# Fitting a minibinder to a phage tail protein

A tyrosine, part aromatic ring and part hydrogen-bonding hydroxyl, marks a mostly helical site on a phage tail protein from an unclassified Methylobacterium. Our binder has 87 residues. Every structure and outcome here is computed, with no laboratory measurement behind it.

Target: MLNLSPAPTEPTWIDLMEGVRLQIRPRSIVHILVSREAAGKAYIEERDAGLLDEASDLRATTAMVIRYARAVIADWSGIGDTNGDPAPVTPENVDALMARWDAYERFDQLVFTPALNANAGQSVDAAA

Starting binder: MSYKKFIRKLRFLLYEAFGTTDEKELAELVDKSTELMVQYAREEKPEFDVNKIYAYAAKLKSVPGLSKADIVLNLYFWAKKQLPENQ

In silico complex, binder last:
Amino acid sequence: MLNLSPAPTEPTWIDLMEGVRLQIRPRSIVHILVSREAAGKAYIEERDAGLLDEASDLRATTAMVIRYARAVIADWSGIGDTNGDPAPVTPENVDALMARWDAYERFDQLVFTPALNANAGQSVDAAA
Amino acid sequence: MSYKKFIRKLRFLLYEAFGTTDEKELAELVDKSTELMVQYAREEKPEFDVNKIYAYAAKLKSVPGLSKADIVLNLYFWAKKQLPENQ
Repeated sequence: MLNLSPAPTEPTWIDLMEGVRLQIRPRSIVHILVSREAAGKAYIEERDAGLLDEASDLRATTAMVIRYARAVIADWSGIGDTNGDPAPVTPENVDALMARWDAYERFDQLVFTPALNANAGQSVDAAA
Repeated sequence: MSYKKFIRKLRFLLYEAFGTTDEKELAELVDKSTELMVQYAREEKPEFDVNKIYAYAAKLKSVPGLSKADIVLNLYFWAKKQLPENQ
């Protein structure tokens, strides 16, 4: 069954962790597809280089989540640079945020995994 | 095989499907994902009807416009729900 619930049309704020909030852009198929491509490229590059190991799936997953974070984080609060000044949202600063296990795990749980599940569910539900 | 190894192998197939546009390769990845799930079910889920796996894969293949990468993704999520880790 296809559920025609309206998607958010404006960015929304979420609480990532104590004192840290992210502004997340409205969900878009483009964000998910770009992220899926990053995972596929990361995996295939390691495969073609003969570098696959037991952690290759995790590295591809990490590439996917980080690429999604870069695509959907519009703004944030509670994140500072080394001087304690507000850090701007840039690819480098998103990477730095995602390098923290706690931030990565929370972003994956709150933002990425729900978006990927919705992508899968919409495809099957629309055709059924 | 262990559940952890099973899921890792499914993710390898999924990420391969995300990284290619070759339709022959994609068709092979759908089949490999299906057979991996059947293998795991036969080895670790003695009361599971493996024909449910084939039926779900056939259902996905019958969906007009559903890409093969999306089929692999749907098989992956279905497997996590229907073939969960043993106690």

The binder's first helix lies against that tyrosine, target Tyr43, and target Asp57. Its fourth helix meets target Arg36, Leu116 and Ala120. Each mutant is made from the incumbent, the best binder so far, and compared with it.

## 1. Position 59

Problem: Predict the consequence of tyrosine in place of Lys59 for target engagement.

Solution: Probably far weaker engagement. The mutant has no reliable pose. Lys59, on the third helix, makes no steady target contact, so lost contacts cannot explain this.

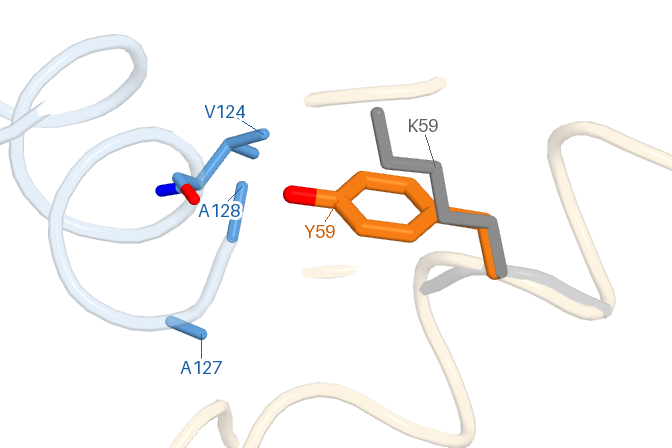
Tyrosine in place of Lys59, overlaid on the earlier pose near target Val124, Ala127 and Ala128, with the old side chain gray, the new orange and target residues blue. The close-ups each come from a single predicted structure, whose polar contacts are dashed; a bond that most other predictions lack is treated as absent in the text.

## 2. Positions 12, 58 and 74

Problem: Do asparagine in place of Phe12, glutamate in place of Ala58 and glutamine in place of Asn74 compromise predicted binding?

Solution: No, they are a large predicted improvement, and all enter the incumbent. Phe12 packs against target Tyr43 and Asp57; asparagine gives up Asp57 but hydrogen-bonds to Tyr43, plausibly suiting this polar patch. Position 58 stays off the target, while Gln74 only grazes target Ala120 and Ser123, loosening the Ala120 contact. No single mutation can claim the credit.

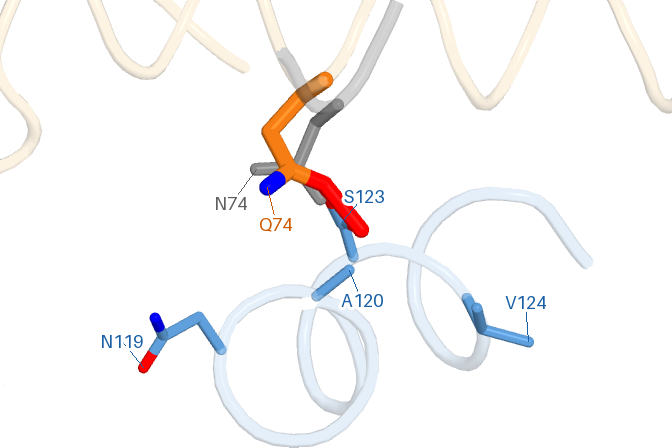
Glutamine in place of Asn74, near target Ala120 and Ser123.

## 3. Positions 16, 18 and 77

Problem: Would the binder be predicted to bind better or worse with phenylalanine in place of Glu16, arginine in place of Phe18 and isoleucine in place of Phe77?

Solution: Much worse, apparently, with no dependable modelled pose. The incumbent's Glu16 pairs with target Arg47, Phe18 rests on target Arg36, and Phe77 covers target Leu116 and Ala120. Arginine facing arginine may repel, but all these contacts are at stake.

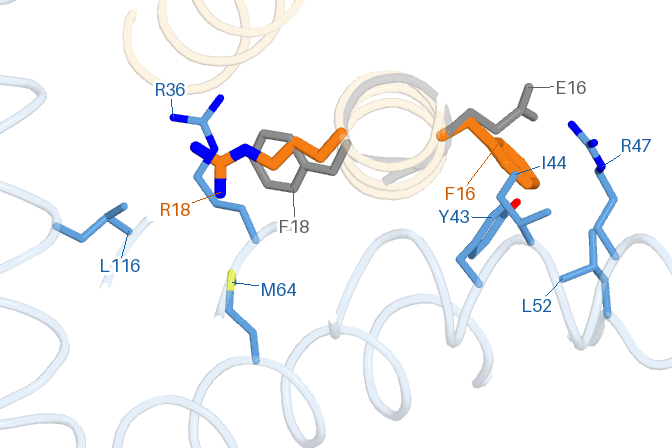
Arginine in place of Phe18 and phenylalanine in place of Glu16, overlaid on the earlier pose near target Arg36, Tyr43 and Arg47.

## 4. Positions 18, 69 and 81

Problem: With tyrosine in place of Phe18, threonine in place of Ala69 and valine in place of Lys81, is the mutant expected to bind less or more avidly?

Solution: Far less avidly, we predict; the pose is uncertain. Phe18 and, faintly, Ala69 touch target Arg36, so added bulk might crowd it. Lys81 has no steady contact to lose.

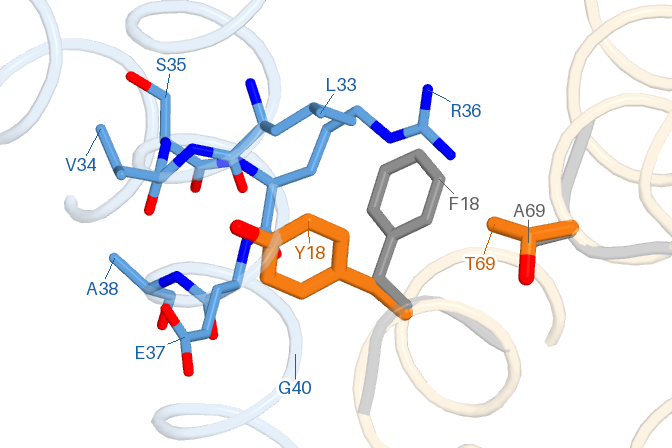
Tyrosine in place of Phe18 and threonine in place of Ala69, overlaid on the earlier pose near target Arg36 and Glu37.

## 5. Positions 11 and 15

Problem: Predict the consequence of lysine in place of Arg11 and phenylalanine in place of Tyr15.

Solution: Probably weaker engagement. Lysine keeps the salt bridge to target Asp57. Phenylalanine still packs among target Ala39, Tyr43, Asp57, Ala60, Thr61 and Met64, but cannot hydrogen-bond to Thr61. The missing hydroxyl is the likelier cause, though it is not tested alone.

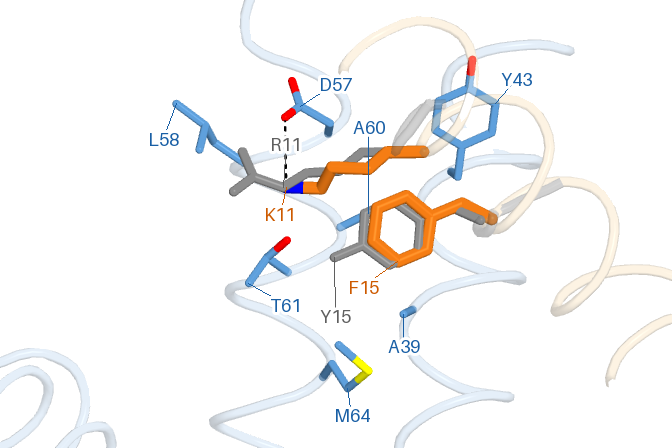
Phenylalanine in place of Tyr15 and lysine in place of Arg11, near target Tyr43, Asp57 and Thr61.

## 6. Positions 18, 70 and 77

Problem: Do tyrosine in place of Phe18, histidine in place of Asp70 and tyrosine in place of Phe77 compromise modelled binding?

Solution: Yes, severely in the prediction, which finds no trustworthy pose. Histidine removes the charge that pairs Asp70 with target Arg36, and the new hydroxyls may sit poorly where plain rings pack.

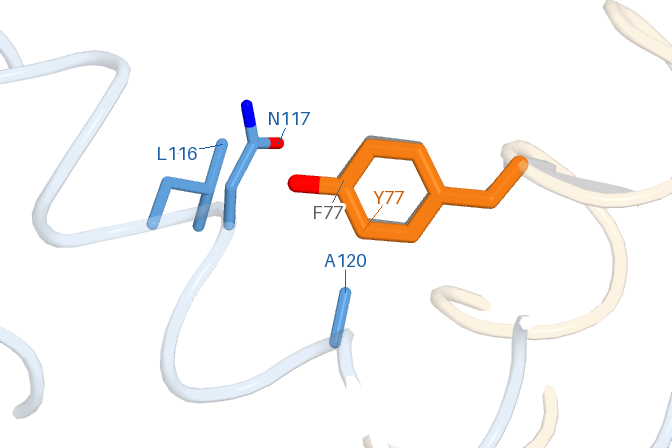
Tyrosine in place of Phe77, overlaid on the earlier pose near target Leu116, Asn117 and Ala120.

## 7. Position 59

Problem: Would the present incumbent be expected to bind better or worse with tyrosine in place of Lys59?

Solution: Much worse, apparently, and again without a reliable predicted pose. Lys59 still has no steady target contact, so the reason remains unclear.

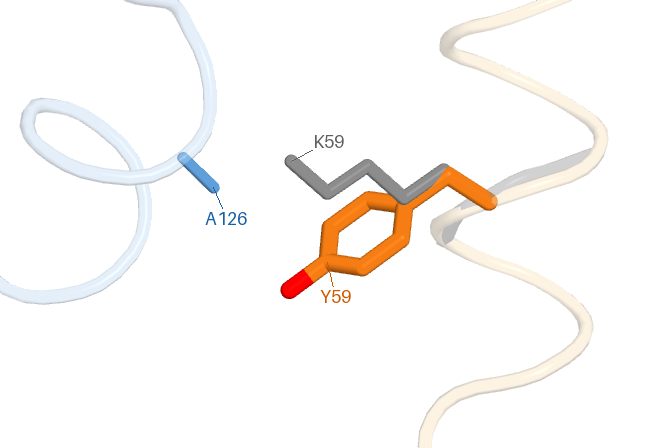
Tyrosine in place of Lys59, overlaid on the earlier pose near target Ala126.

## 8. Positions 16 and 74

Problem: With leucine in place of Glu16 and asparagine in place of Gln74, is the mutant expected to bind less or more avidly?

Solution: More avidly, we predict, and both are kept. Leucine trades the salt bridge with target Arg47 for packing against it, retains target Tyr43, and binder Glu25 takes over the bridge. Restored Asn74 settles on target Ala120, while binder Leu73 and Phe77 regain target Leu116 and Asn117. Either mutation could be responsible.

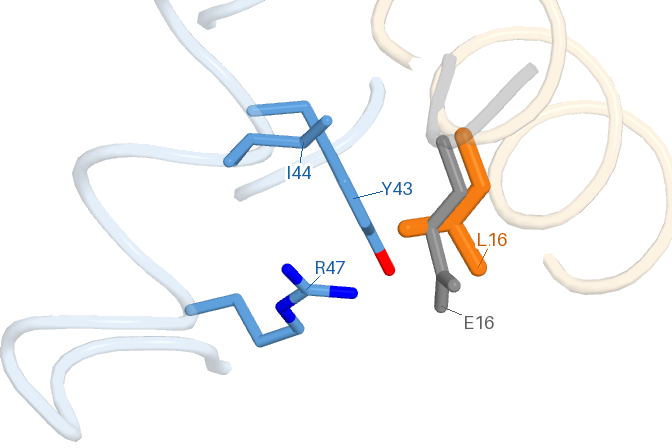
Leucine in place of Glu16, near target Tyr43, Ile44 and Arg47.

## 9. Position 21

Problem: Predict the consequence of lysine in place of Thr21.

Solution: Probably stronger engagement, so Lys21 joins the incumbent. Neither side chain steadily touches the target from this loop. The contacts offer no explanation; an effect on loop shape or overall charge is conceivable.

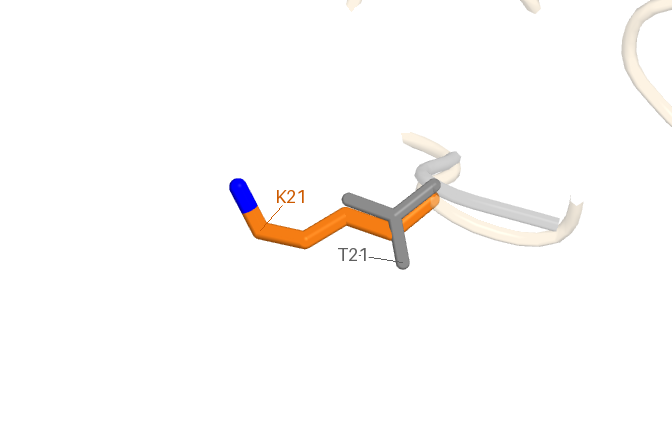
Lysine in place of Thr21, with no target residue close enough to draw.

## 10. Positions 8 and 77

Problem: Do lysine in place of Arg8 and serine in place of Phe77 compromise computed binding?

Solution: Yes, predicted binding falls. Arg8 packs against target Glu54 and Asp57; lysine hydrogen-bonds to the former's backbone and forms a salt bridge with the latter. Serine merely brushes target Ala120, whereas Phe77 also covers target Leu116, Asn117 and Gln122. That lost packing seems the likelier cost.

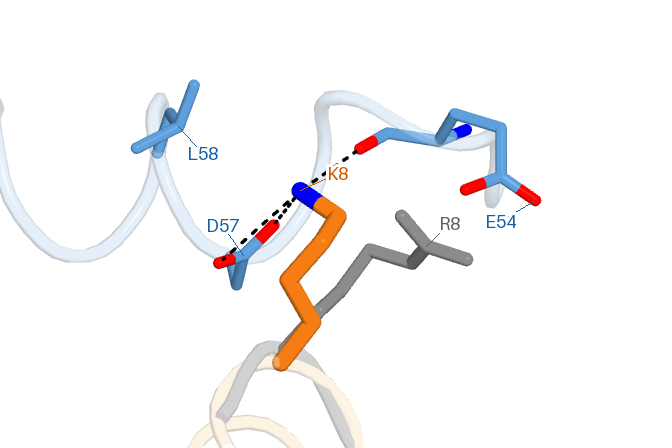
Lysine in place of Arg8, near target Glu54, Asp57 and Leu58.

## 11. Positions 12, 15 and 19

Problem: Would the binder be predicted to bind better or worse with arginine in place of Asn12, leucine in place of Tyr15 and tryptophan in place of Gly19?

Solution: Much worse, as modelled. Arginine gains a salt bridge to target Asp57, and tryptophan spreads over target Glu37, Gly40, Lys41 and Ile44, where glycine makes little contact. But the hydrogen bonds to target Tyr43 and Thr61 vanish, leucine misses target Met64, and binder Arg8 loses its packing. The new contacts seemingly cannot compensate.

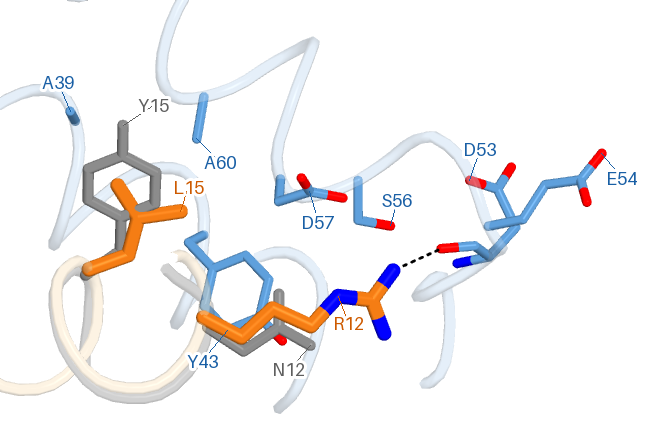
Leucine in place of Tyr15 and arginine in place of Asn12, near target Tyr43, Asp53 and Asp57.

## 12. Positions 11 and 16

Problem: With glutamate in place of Arg11 and glutamine in place of Leu16, is the mutant expected to bind less or more avidly?

Solution: Far less avidly, we predict, with no convincing pose. Glutamate would face target Asp57 with like charge, replacing a salt bridge, and glutamine may pack less well against target Tyr43 and Arg47.

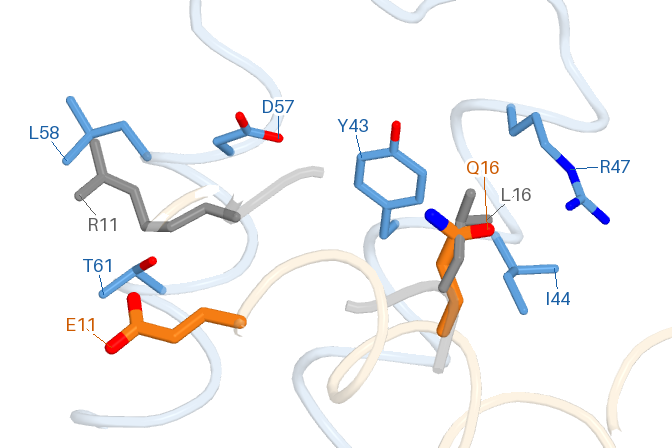
Glutamine in place of Leu16 and glutamate in place of Arg11, near target Tyr43, Arg47 and Asp57.

## 13. Positions 70 and 74

Problem: Predict the consequence of proline in place of both Asp70 and Asn74.

Solution: Probably far weaker engagement. The salt bridge to target Arg36 and the hydrogen bond to target Ala120's backbone disappear. Proline lacks a backbone NH and may distort the fourth helix, which would explain why binder Leu73 also loses its packing.

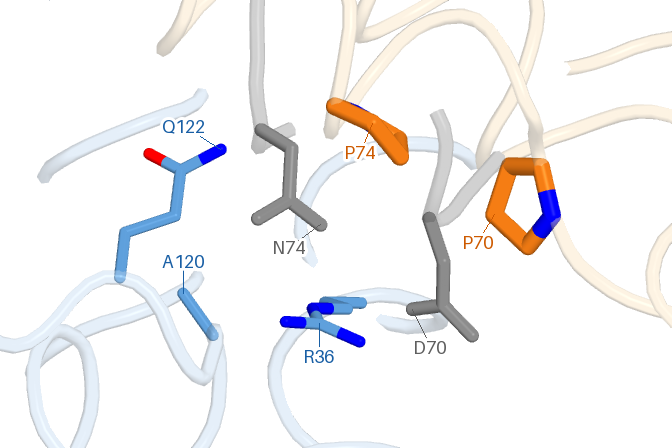
Proline in place of Asn74 and Asp70, near target Arg36, Ala120 and Gln122.

## 14. Positions 70 and 81

Problem: Do glutamate in place of Asp70 and arginine in place of Lys81 compromise modelled binding?

Solution: Yes, the predicted loss is large, and no firm pose emerges, although both charges are conserved. Glutamate may be too long to pair with target Arg36, or arginine may intrude where Lys81 makes no steady contact.

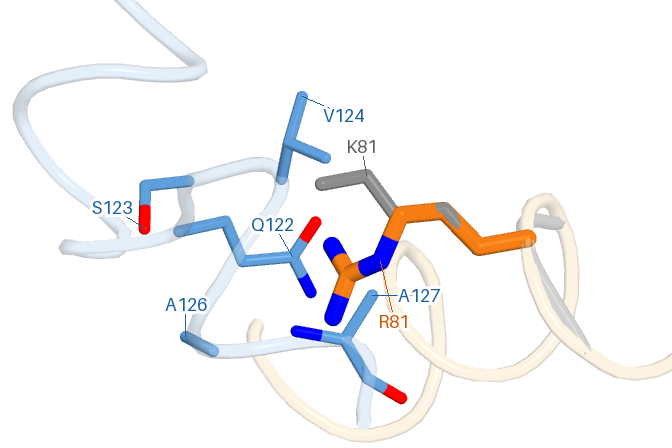
Arginine in place of Lys81, overlaid on the earlier pose near target Gln122, Ser123 and Val124.

## 15. Positions 12, 16 and 21

Problem: Would the binder be expected to bind better or worse with phenylalanine in place of Asn12, glutamate in place of Leu16 and threonine in place of Lys21?

Solution: Much worse, by the prediction. The hydrogen bond to target Tyr43 goes, and Glu16 reclaims target Arg47 from binder Glu25. These reversions leave only Glu58 differing from the start, suggesting that it cannot supply the gains alone.

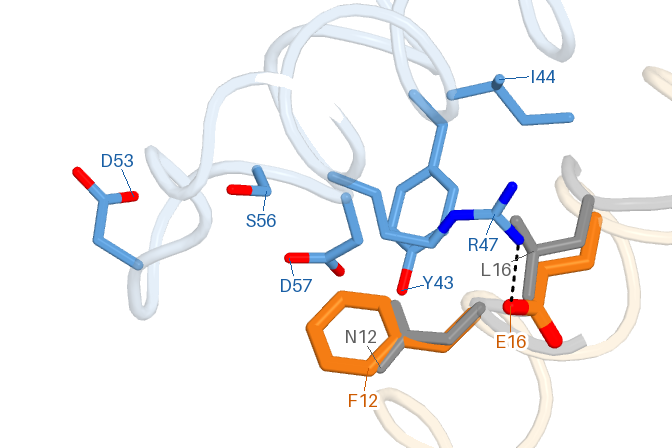
Phenylalanine in place of Asn12 and glutamate in place of Leu16, near target Tyr43, Arg47 and Asp57.

## 16. Positions 15 and 16

Problem: With tryptophan in place of Tyr15 and lysine in place of Leu16, is the mutant expected to bind less or more avidly?

Solution: Far less avidly, we predict; the pose is unresolved. Tryptophan may overfill tyrosine's niche by target Thr61, and lysine would bring positive charge beside target Arg47.

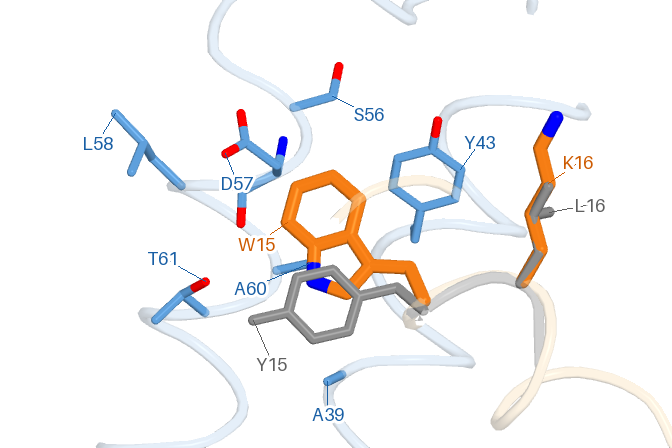
Tryptophan in place of Tyr15 and lysine in place of Leu16, overlaid on the earlier pose near target Tyr43, Asp57 and Thr61.

## 17. Position 25

Problem: Predict the consequence of proline in place of Glu25.

Solution: Probably weaker engagement. The second helix loses its salt bridge to target Arg47, and a new contact between binder Tyr56 and target Val124 does not compensate. Proline might also disturb the helix.

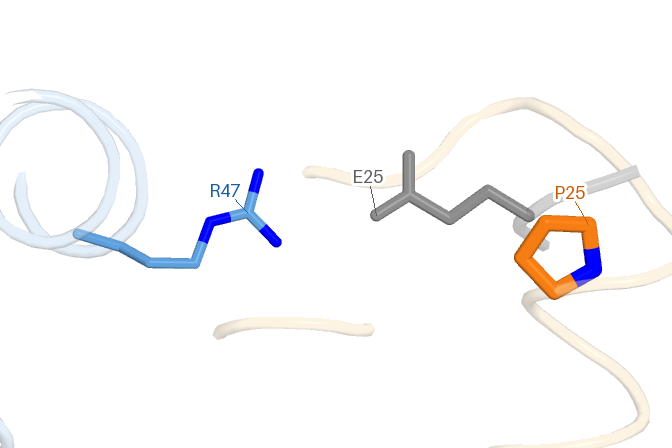
Proline in place of Glu25, near target Arg47.

## 18. Position 73

Problem: Does phenylalanine in place of Leu73 compromise computed binding?

Solution: No, it is predicted to roughly match the incumbent, which stays. The ring keeps target Leu116 and Ala120 and adds Asn119, while binder Phe18 loses target Met64, perhaps an even trade.

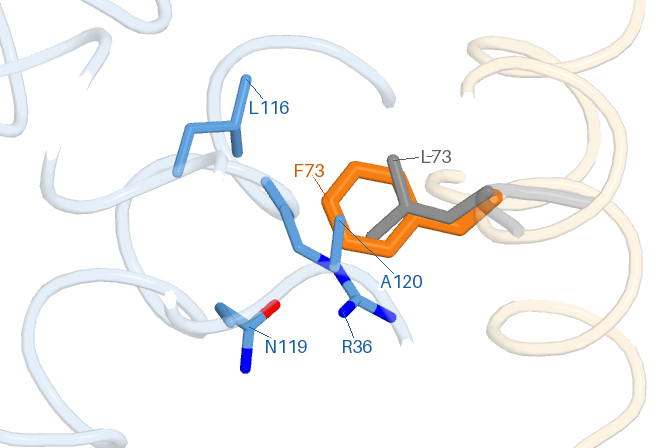
Phenylalanine in place of Leu73, near target Leu116, Asn119 and Ala120.

## What the target asks of a binder

The best design is mutant 9, carrying Asn12, Leu16, Lys21 and Glu58. It has a confidently modelled interface and is predicted to bind far better than the start.

Final binder: MSYKKFIRKLRNLLYLAFGTKDEKELAELVDKSTELMVQYAREEKPEFDVNKIYAYAEKLKSVPGLSKADIVLNLYFWAKKQLPENQ

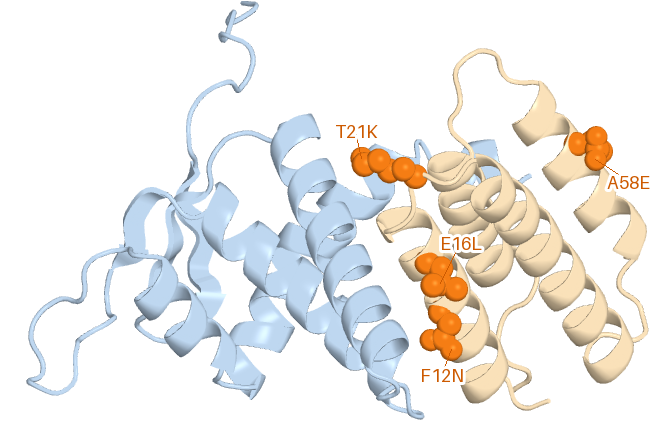
The final complex, target pale blue and binder pale orange, with side chains that differ from the start as orange spheres.

On the first helix, the predictions favor Tyr15, packed into its niche and hydrogen-bonded to target Thr61, with Arg8 and Arg11 facing target Asp57. Target Tyr43 appears to suit small, polar Asn12 and nonpolar Leu16, leaving binder Glu25 to pair with target Arg47.

At target Arg36, they favor binder Phe18's plain ring and Asp70's short acid. Around target Leu116 and Ala120, they favor leucine or phenylalanine at binder position 73, hydrogen-bonding Asn74 and bulky Phe77. Lys21 helps for reasons the contacts do not reveal.

They discourage tyrosine at position 59, proline in the contacting helices, like charges facing each other, and replacing Tyr15 or Phe77. Most of these preferences come from mutations made together, so they are firmer for the combinations than for any single residue.